# A nanobody against a Flavobacteriaceae thioredoxin family protein

The target is a thioredoxin family protein from Flavobacteriaceae.

Target sequence: METKLTGEIMIDSALNRSLDYEAYKALVDELLLQGRSTGKVQSEAMNHYSMLNQRRMRRLDKTFKLGEDDLDRLSSLSVPMTMLVISEGWCGDAAHALPVLNKIAQASDQLKLRIVFRDEEERLMDRFLTKGARSIPKVILLDRENQVMGEWGPRPSVATAMVDKEKLLKGVLSPDFKKDLQLWYNKDKGVNIKNDILDLLSLEQVGN

Starting nanobody, numbered sequentially along the chain: EVQLVESGGGLVQAGGSLRLSCVASGIGSNMLFVAWYRQPPGNERDWVATIYLDDKMYADSVKGRFTVSRDNAKNTLYLQMNSLEPEDTATYYCWDFIRKIWGQGTLVTVSS

This is the structural model for those sequences.
Amino acid sequence: METKLTGEIMIDSALNRSLDYEAYKALVDELLLQGRSTGKVQSEAMNHYSMLNQRRMRRLDKTFKLGEDDLDRLSSLSVPMTMLVISEGWCGDAAHALPVLNKIAQASDQLKLRIVFRDEEERLMDRFLTKGARSIPKVILLDRENQVMGEWGPRPSVATAMVDKEKLLKGVLSPDFKKDLQLWYNKDKGVNIKNDILDLLSLEQVGN
Amino acid sequence: EVQLVESGGGLVQAGGSLRLSCVASGIGSNMLFVAWYRQPPGNERDWVATIYLDDKMYADSVKGRFTVSRDNAKNTLYLQMNSLEPEDTATYYCWDFIRKIWGQGTLVTVSS
Repeated sequence: METKLTGEIMIDSALNRSLDYEAYKALVDELLLQGRSTGKVQSEAMNHYSMLNQRRMRRLDKTFKLGEDDLDRLSSLSVPMTMLVISEGWCGDAAHALPVLNKIAQASDQLKLRIVFRDEEERLMDRFLTKGARSIPKVILLDRENQVMGEWGPRPSVATAMVDKEKLLKGVLSPDFKKDLQLWYNKDKGVNIKNDILDLLSLEQVGN
Repeated sequence: EVQLVESGGGLVQAGGSLRLSCVASGIGSNMLFVAWYRQPPGNERDWVATIYLDDKMYADSVKGRFTVSRDNAKNTLYLQMNSLEPEDTATYYCWDFIRKIWGQGTLVTVSS
């Protein structure tokens, strides 16, 4: 009981400190114009990744489309839900996910997309670890009363398997592997992310 | 609707100080993602400082001289400007990233 109430207060606080997608992009863009990234630690590497991610998000905003079957699934949603996403501007996986999540949220009046920053919401991040790590993006699915209905992230299943295999074989993610992962995302065009999220949303409808 | 109104501009001699205010009005006026910009005469609008939740960021040209702060009870963003230089002469604007609105601006003139 007490842990559940503390979790509700933390999620409500995070939502009050959250951005919609357009505001998130505007903040990231403004920081980049001044040579900065999101996050508490500033570095040339973070700036570089943030610049690459800005271009990735713009491309997906223009090119990613929901199909008619996707729209039919989204039109059947009858329960209000919020996708609360933990992200940072330097995160490549987030740059591929957020445009897709935004298109999904825009396609249904029942869905909201809210974005918070990992380094600004550390207590929230620590409640939604992936194998003990502060991995982002993390999608937290909330009902009307801001209760957690599910989570997703940081990566769709195919990309997760690629990362797990590379870590098993080599112990680290090399620059060459990170390039290969980005090429996979470019080829997949957000489809694996979309399918995972639509499946998550459908399950929560039934379980209601 | 939300409006932003800047005040506190004026004429000041080099080395002097001014404090600018930006008051937000309207329902839900939490100033969580807000910034100061300035537009020098005949130039483009330049970023000055940002409050990004609990973090503060400053343009290199104003670090150590300017301090941004927020009073949530008054829905007010402040810019404390110390050690002013003639190059600080500009119209200063506040910006709200969530609501995507600008204030009307307040003119600061720093004389040598």

Every structure and every effect on binding described here is a computational prediction, not a measurement.

## CDR1 and CDR2

Design 1 makes four replacements in the starting nanobody: F33L in CDR1, and Y52T, L53M and D55P in CDR2. It is predicted to bind worse. Neither sequence can be placed on the target with confidence, so contacts cannot explain the difference. The starting nanobody remains the template, meaning the best design so far, on which the next is built.

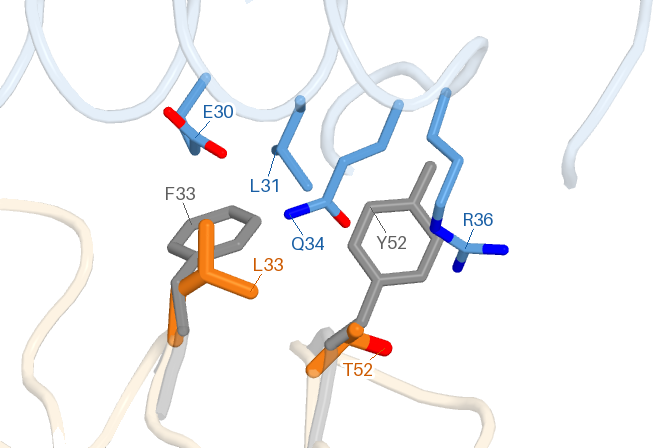
Y52T and F33L near target E30, L31, Q34 and R36, with the old binder laid onto the new pose, old side chains gray, new ones orange and target residues blue. Here and below, any dashes link polar atoms that lie close in one sampled model; a bond that most other predictions lack is treated as absent in the text.

Design 2 carries the single CDR2 replacement L53V, and its predicted binding is stronger. A defined pose now appears, with binder V53 resting against target E120. Valine is shorter than leucine and branches closer to the backbone, so it may fit better here or restrict the loop in a useful way. With no reliable earlier pose for comparison, this is only an inference. V53 joins the template.

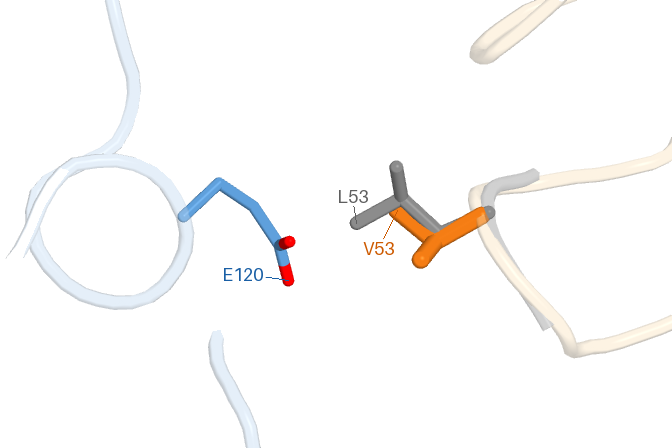
L53V beside target E120, with the old binder laid onto the new pose.

## The surfaces facing target R17 and L27

Design 3 introduces I98R in CDR3, a replacement expected to enhance affinity. The isoleucine packs only against target R17. The arginine keeps that contact, extends along target S18 and L19, and forms a hydrogen bond to the backbone of target N16. Its long stem can pack while its tip donates hydrogen bonds, which probably suits this stretch, where a helix gives way to a loop.

Other contacts adjust as well. Binder T50 switches its hydrogen bond from target E30 to Q34, binder Y52 trades target F117 for R36, and binder K100 leaves target D20. R98 is carried forward.

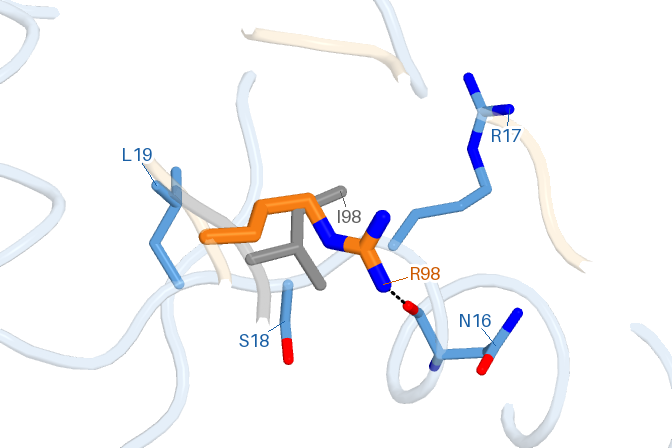
I98R alongside target N16, R17, S18 and L19.

Design 4 makes the CDR1 replacement L32Y and is predicted to bind far worse. In the template, L32 lies against target R17; with tyrosine, the model no longer settles on a pose. Aromatic rings often pack well on arginine, so the contacts offer no clear reason for the loss. The template keeps its leucine.

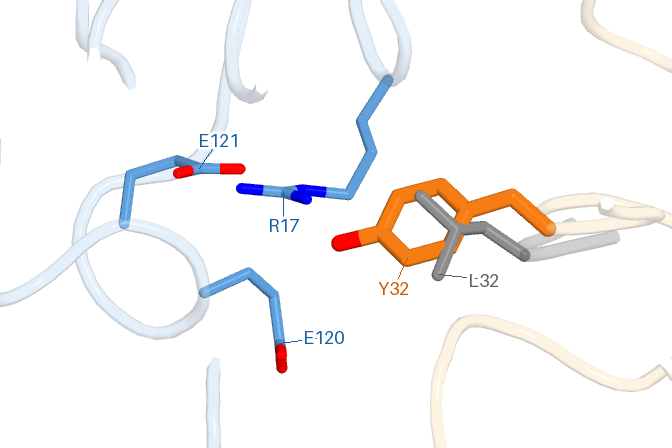
L32Y near target R17, E120 and E121.

With Y52Q in CDR2, design 5 underperforms the template in silico by a wide margin. Binder Y52 lies across target L27, L31, R36 and T38, a surface with a hydrophobic pair of leucines on one helix. The glutamine variant has no dependable pose. A polar amide is probably a poor cover for those leucines, and Y52 stays.

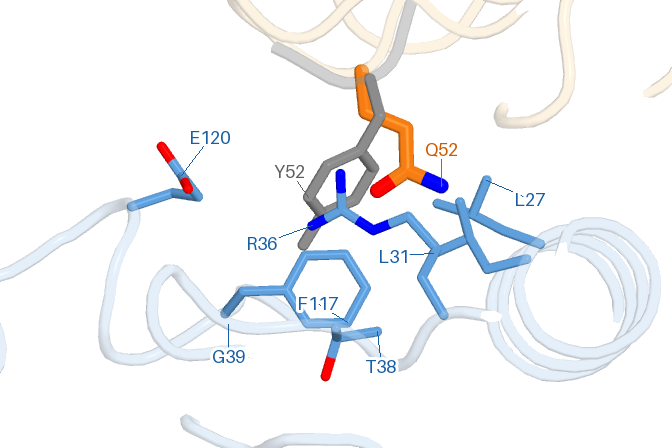
Y52Q near target L27, L31, R36 and T38, with the variant laid onto the earlier pose.

Design 6 carries L32Q in CDR1, and predicted binding is much weaker. The packing of binder L32 on target R17 gives way to an uncertain placement of the whole nanobody. Glutamine may offer too little nonpolar surface to the arginine's stem, though that would not explain the result with tyrosine. The replacement is dropped.

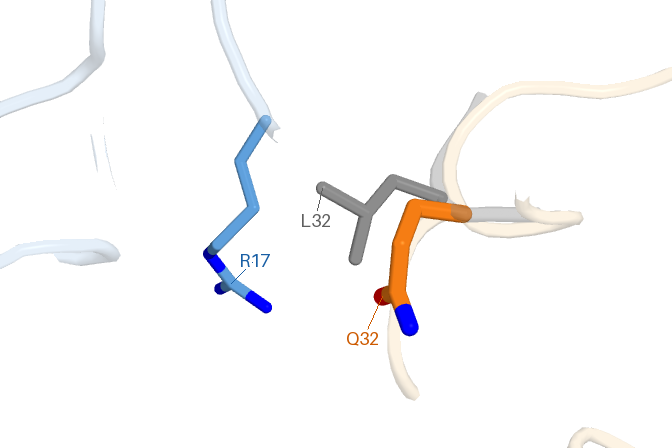
L32Q beside target R17, with the variant laid onto the earlier pose.

In design 7, R98D in CDR3 is expected to reduce affinity sharply. Binder R98 bonds to the backbone of target N16 and lines R17, S18 and L19, whereas the aspartate variant cannot be positioned reliably. Aspartate is short and cannot donate a hydrogen bond to a backbone carbonyl, so it likely fails at both of the arginine's jobs. Opposite charge to the nearby target R17 is evidently not enough, and R98 is retained.

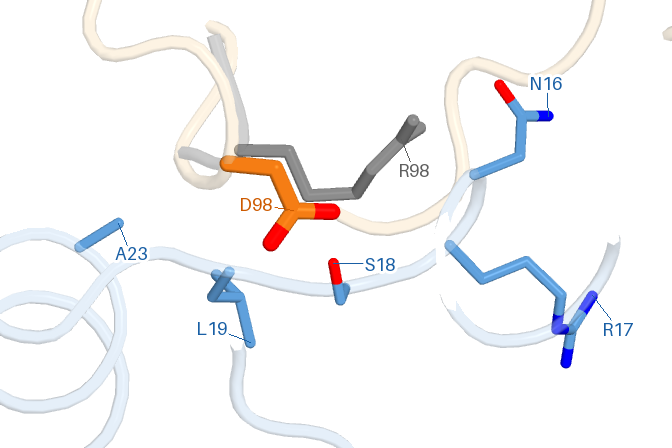
R98D near target N16, R17, S18 and L19, with the variant laid onto the earlier pose.

Design 8 combines S29G in CDR1, Y52M in CDR2 and R98F in CDR3. It is predicted to bind far worse, and no clear pose emerges. In the template, S29 has no consistent partner, Y52 covers target L27, L31, R36 and T38, and R98 bonds to target N16. A phenylalanine side chain cannot make that bond, which makes R98F a plausible cause, but the three effects cannot be separated. None is kept.

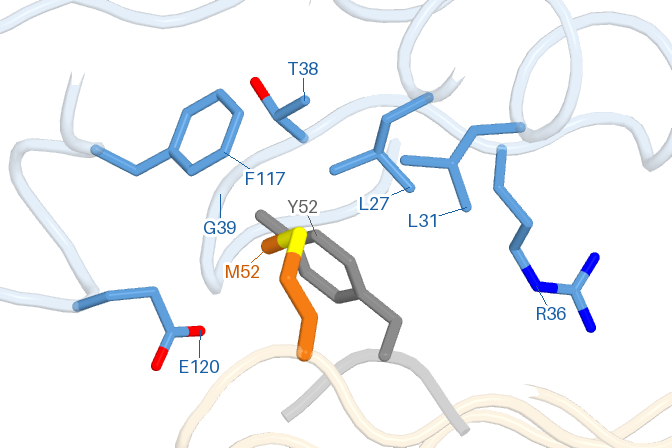
Y52M among target L27, L31, R36, T38, F117 and E120.

Design 9 changes one residue in each CDR, with N30K, V53T and F97L. Predicted binding is again much weaker, and the pose becomes uncertain. In the template, binder N30 only grazes target R17, V53 rests on target E120, and F97 lies on the helix bearing target A26, L27 and E30. Lysine might be repelled by R17, threonine makes position 53 more polar, and leucine shrinks the surface at 97. Any of these could contribute, and the template is unchanged.

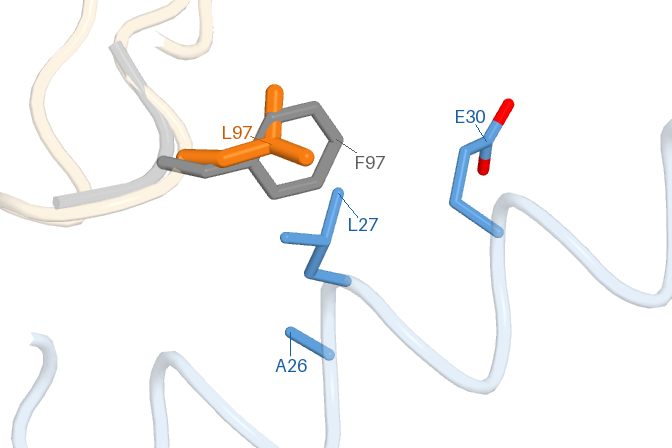
F97L facing target A26, L27 and E30, with the variant laid onto the earlier pose.

Design 10 adds a hydroxyl group to CDR1 through F33Y and outperforms the template in silico. Both rings pack against target L19, L27 and F117, a hydrophobic patch assembled from a loop, a helix and a strand. No new hydrogen bond appears, and binder M57 loses its contact with target Q34, so the contacts do not account for the gain. Y33 enters the template.

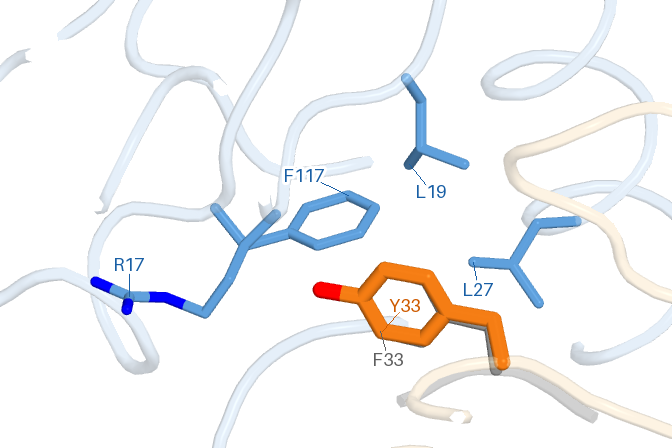
F33Y with target R17, L19, L27 and F117.

## The surfaces facing target Q34 and E120

Design 11 makes L32Y and Y33F in CDR1, together with T50L and V53P in CDR2. The set is expected to reduce affinity greatly. This time a pose survives. Binder Y32 packs on target N16 and R17, and F33 covers the same patch as Y33. L50 touches target L27 but cannot make the threonine's hydrogen bond to target Q34, while P53 sits on target R17 instead of E120.

Binder Y52 moves from target R36 and T38 toward E120, and binder R98 loses its packing on target R17. Like charges also approach each other: binder D54 nears target E120, and binder R98 nears target R114. Repulsion and the missing hydrogen bond plausibly add to the cost of undoing F33Y. The whole set is discarded.

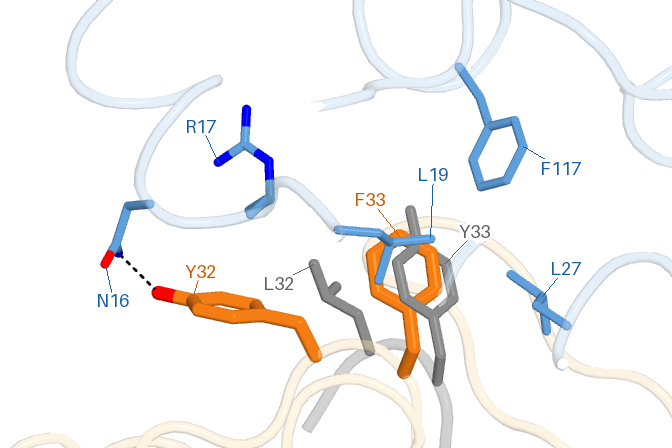
Y33F and L32Y with target N16, R17, L19, L27 and F117.

Design 12 brings together D55T and M57F in CDR2 and F97S in CDR3, and it is predicted to bind better. The pose shifts. Binder position 55 gives up a salt bridge with target R36 for a hydrogen bond to target E120. F57 keeps the methionine's contacts with target L31 and R36 and also reaches Q42. S97 exchanges the ring's packing on target A26, L27 and E30 for a hydrogen bond to E30.

In the binder framework, Y37 moves its hydrogen bond from target E30 to Q34, and W47 settles against target R36. Binder Y33 gains a hydrogen bond to the backbone of target R17, while binder Y52 and R98 lose their packing on target R36 and R17, respectively. Small hydroxyl side chains seem well matched to the two glutamates, although no single replacement can be credited. All three pass into the template.

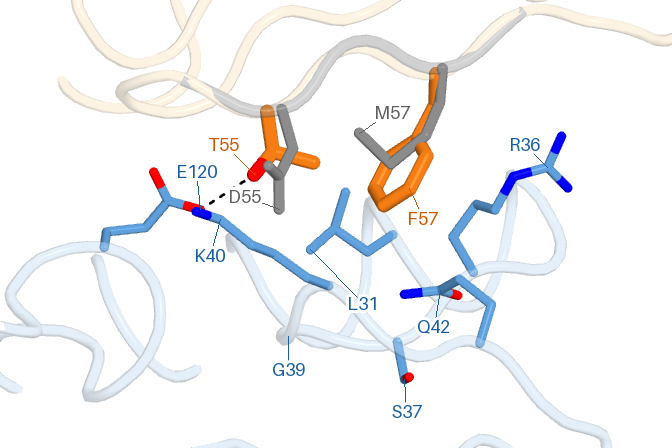
M57F and D55T near target L31, R36, Q42 and E120, with the old binder laid onto the new pose.

Design 13 carries N30L in CDR1 and Y52N, T55K and F57Q in CDR2. Its predicted binding is far weaker, with no trustworthy pose. In the template, binder N30 merely brushes target N16, but Y52 packs on target L31, T38, F117 and E120 and bonds to the backbone of G39. T55 bonds to target E120, and F57 covers target L31, R36 and Q42. Exchanging both rings for amides probably strips the nonpolar cover from L31, and any attraction between lysine and E120 does not make up for the changes. The template stands.

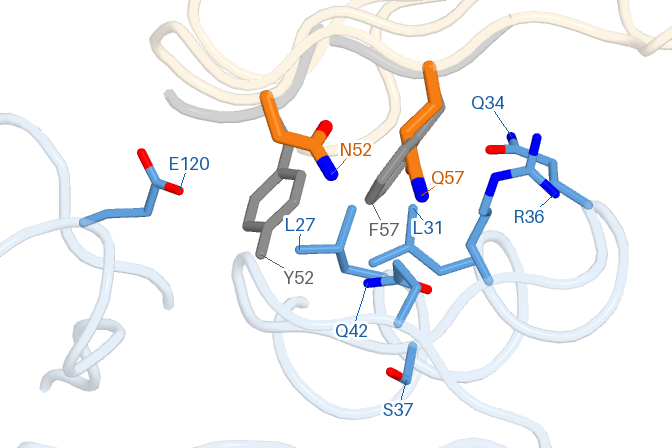
Y52N and F57Q near target L27, L31, R36, Q42 and E120, with the variant laid onto the earlier pose.

Design 14 makes L32Y in CDR1 and Y52M, D54N and K56I in CDR2. Together they are expected to enhance affinity. Binder D54 bonds to target E120 through its backbone, but brings its own negative charge close to that glutamate. N54 keeps the bond, removes the charge and adds a hydrogen bond to the backbone of E120, an appealing but unproven explanation for the gain. M52 gives up target T38 and G39, keeps L31, F117 and E120, and adds L27, as suits a flexible nonpolar chain. Y32 packs on target R17 as the leucine does, and neither K56 nor I56 has a lasting contact.

Elsewhere, binder N30 bonds to the backbone of target N16, W47 bonds to target Q34, and V53 reaches target R17, while binder Y33 loses its bond to the R17 backbone. All four replacements are carried forward. L32Y alone costs a great deal in design 4, and Y52M is part of the weak design 8, so the value of a replacement appears to depend on its neighbors and the pose.

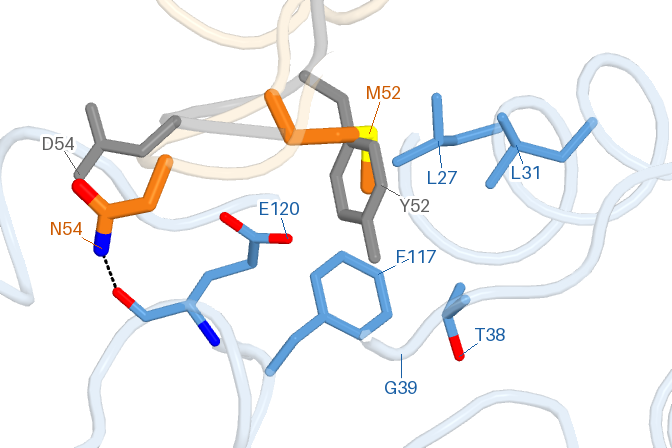
Y52M and D54N with target L27, L31, T38, G39, F117 and E120.

Design 15 combines Y32I and Y33N in CDR1, T55P in CDR2 and R98E in CDR3. It falls far below the template in silico and has no well-defined pose. The replacements remove the binder rings lying on target R17 and on the L19, L27 and F117 patch. Proline lacks both the hydroxyl and the backbone NH of T55, a residue that bonds to target E120. Glutamate cannot reproduce the bonds that R98 donates to the backbone of target N16 and S18. Several losses probably add up, and none of these replacements is kept.

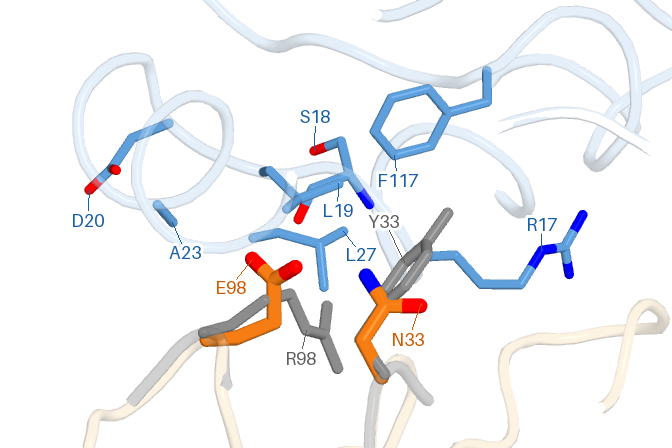
Y33N and R98E near target R17, S18, L19, L27 and F117, with the variant laid onto the earlier pose.

## The interface as a whole

Design 14 is the best overall. It has a confidently modelled interface and is predicted to bind far better than the starting nanobody. It carries L32Y, F33Y, Y52M, L53V, D54N, D55T, K56I, M57F, F97S and I98R.

Its sequence is: EVQLVESGGGLVQAGGSLRLSCVASGIGSNMYYVAWYRQPPGNERDWVATIMVNTIFYADSVKGRFTVSRDNAKNTLYLQMNSLEPEDTATYYCWDSRRKIWGQGTLVTVSS

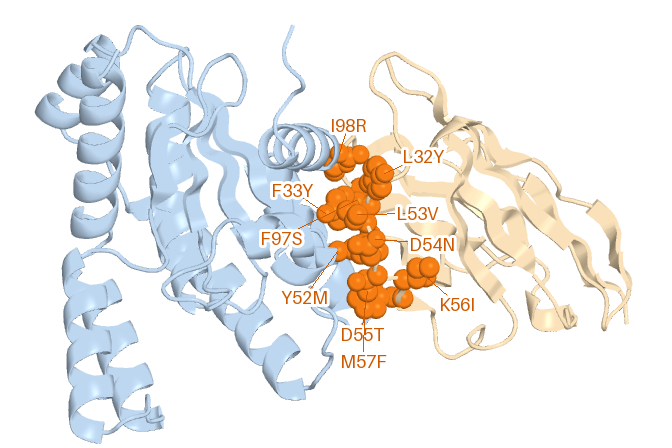
The final complex, with the target pale blue, the binder pale orange and side chains that differ from the start shown as orange spheres.

The predictions favor nonpolar cover for target L19, L27, L31 and F117. On the binder, this means an aromatic ring at 33, preferably tyrosine, a large hydrophobic residue such as methionine or tyrosine at 52, and phenylalanine or methionine at 57. Binder position 32 needs to pack on target R17, with leucine or tyrosine depending on context.

Around this patch, the predictions favor well-placed hydrogen bonds. Arginine at binder position 98 reaches the backbone of target N16 and S18, with binder N30 also bonding to N16. A compact V53 followed by neutral, polar N54 and T55 suits target E120. Binder W95 and S97 pair with target E30, binder Y37, W47 and T50 with target Q34, and the backbone of binder Y58 with target R36.

The predictions argue against glutamine at binder positions 32 and 52 and against an acidic residue at 98. On the weaker evidence of combined replacements, they also discourage small or polar substitutes for the rings at 33 and 57, proline at 53 or 55, loss of the hydroxyl at 50, and a negative charge at 54 beside target E120.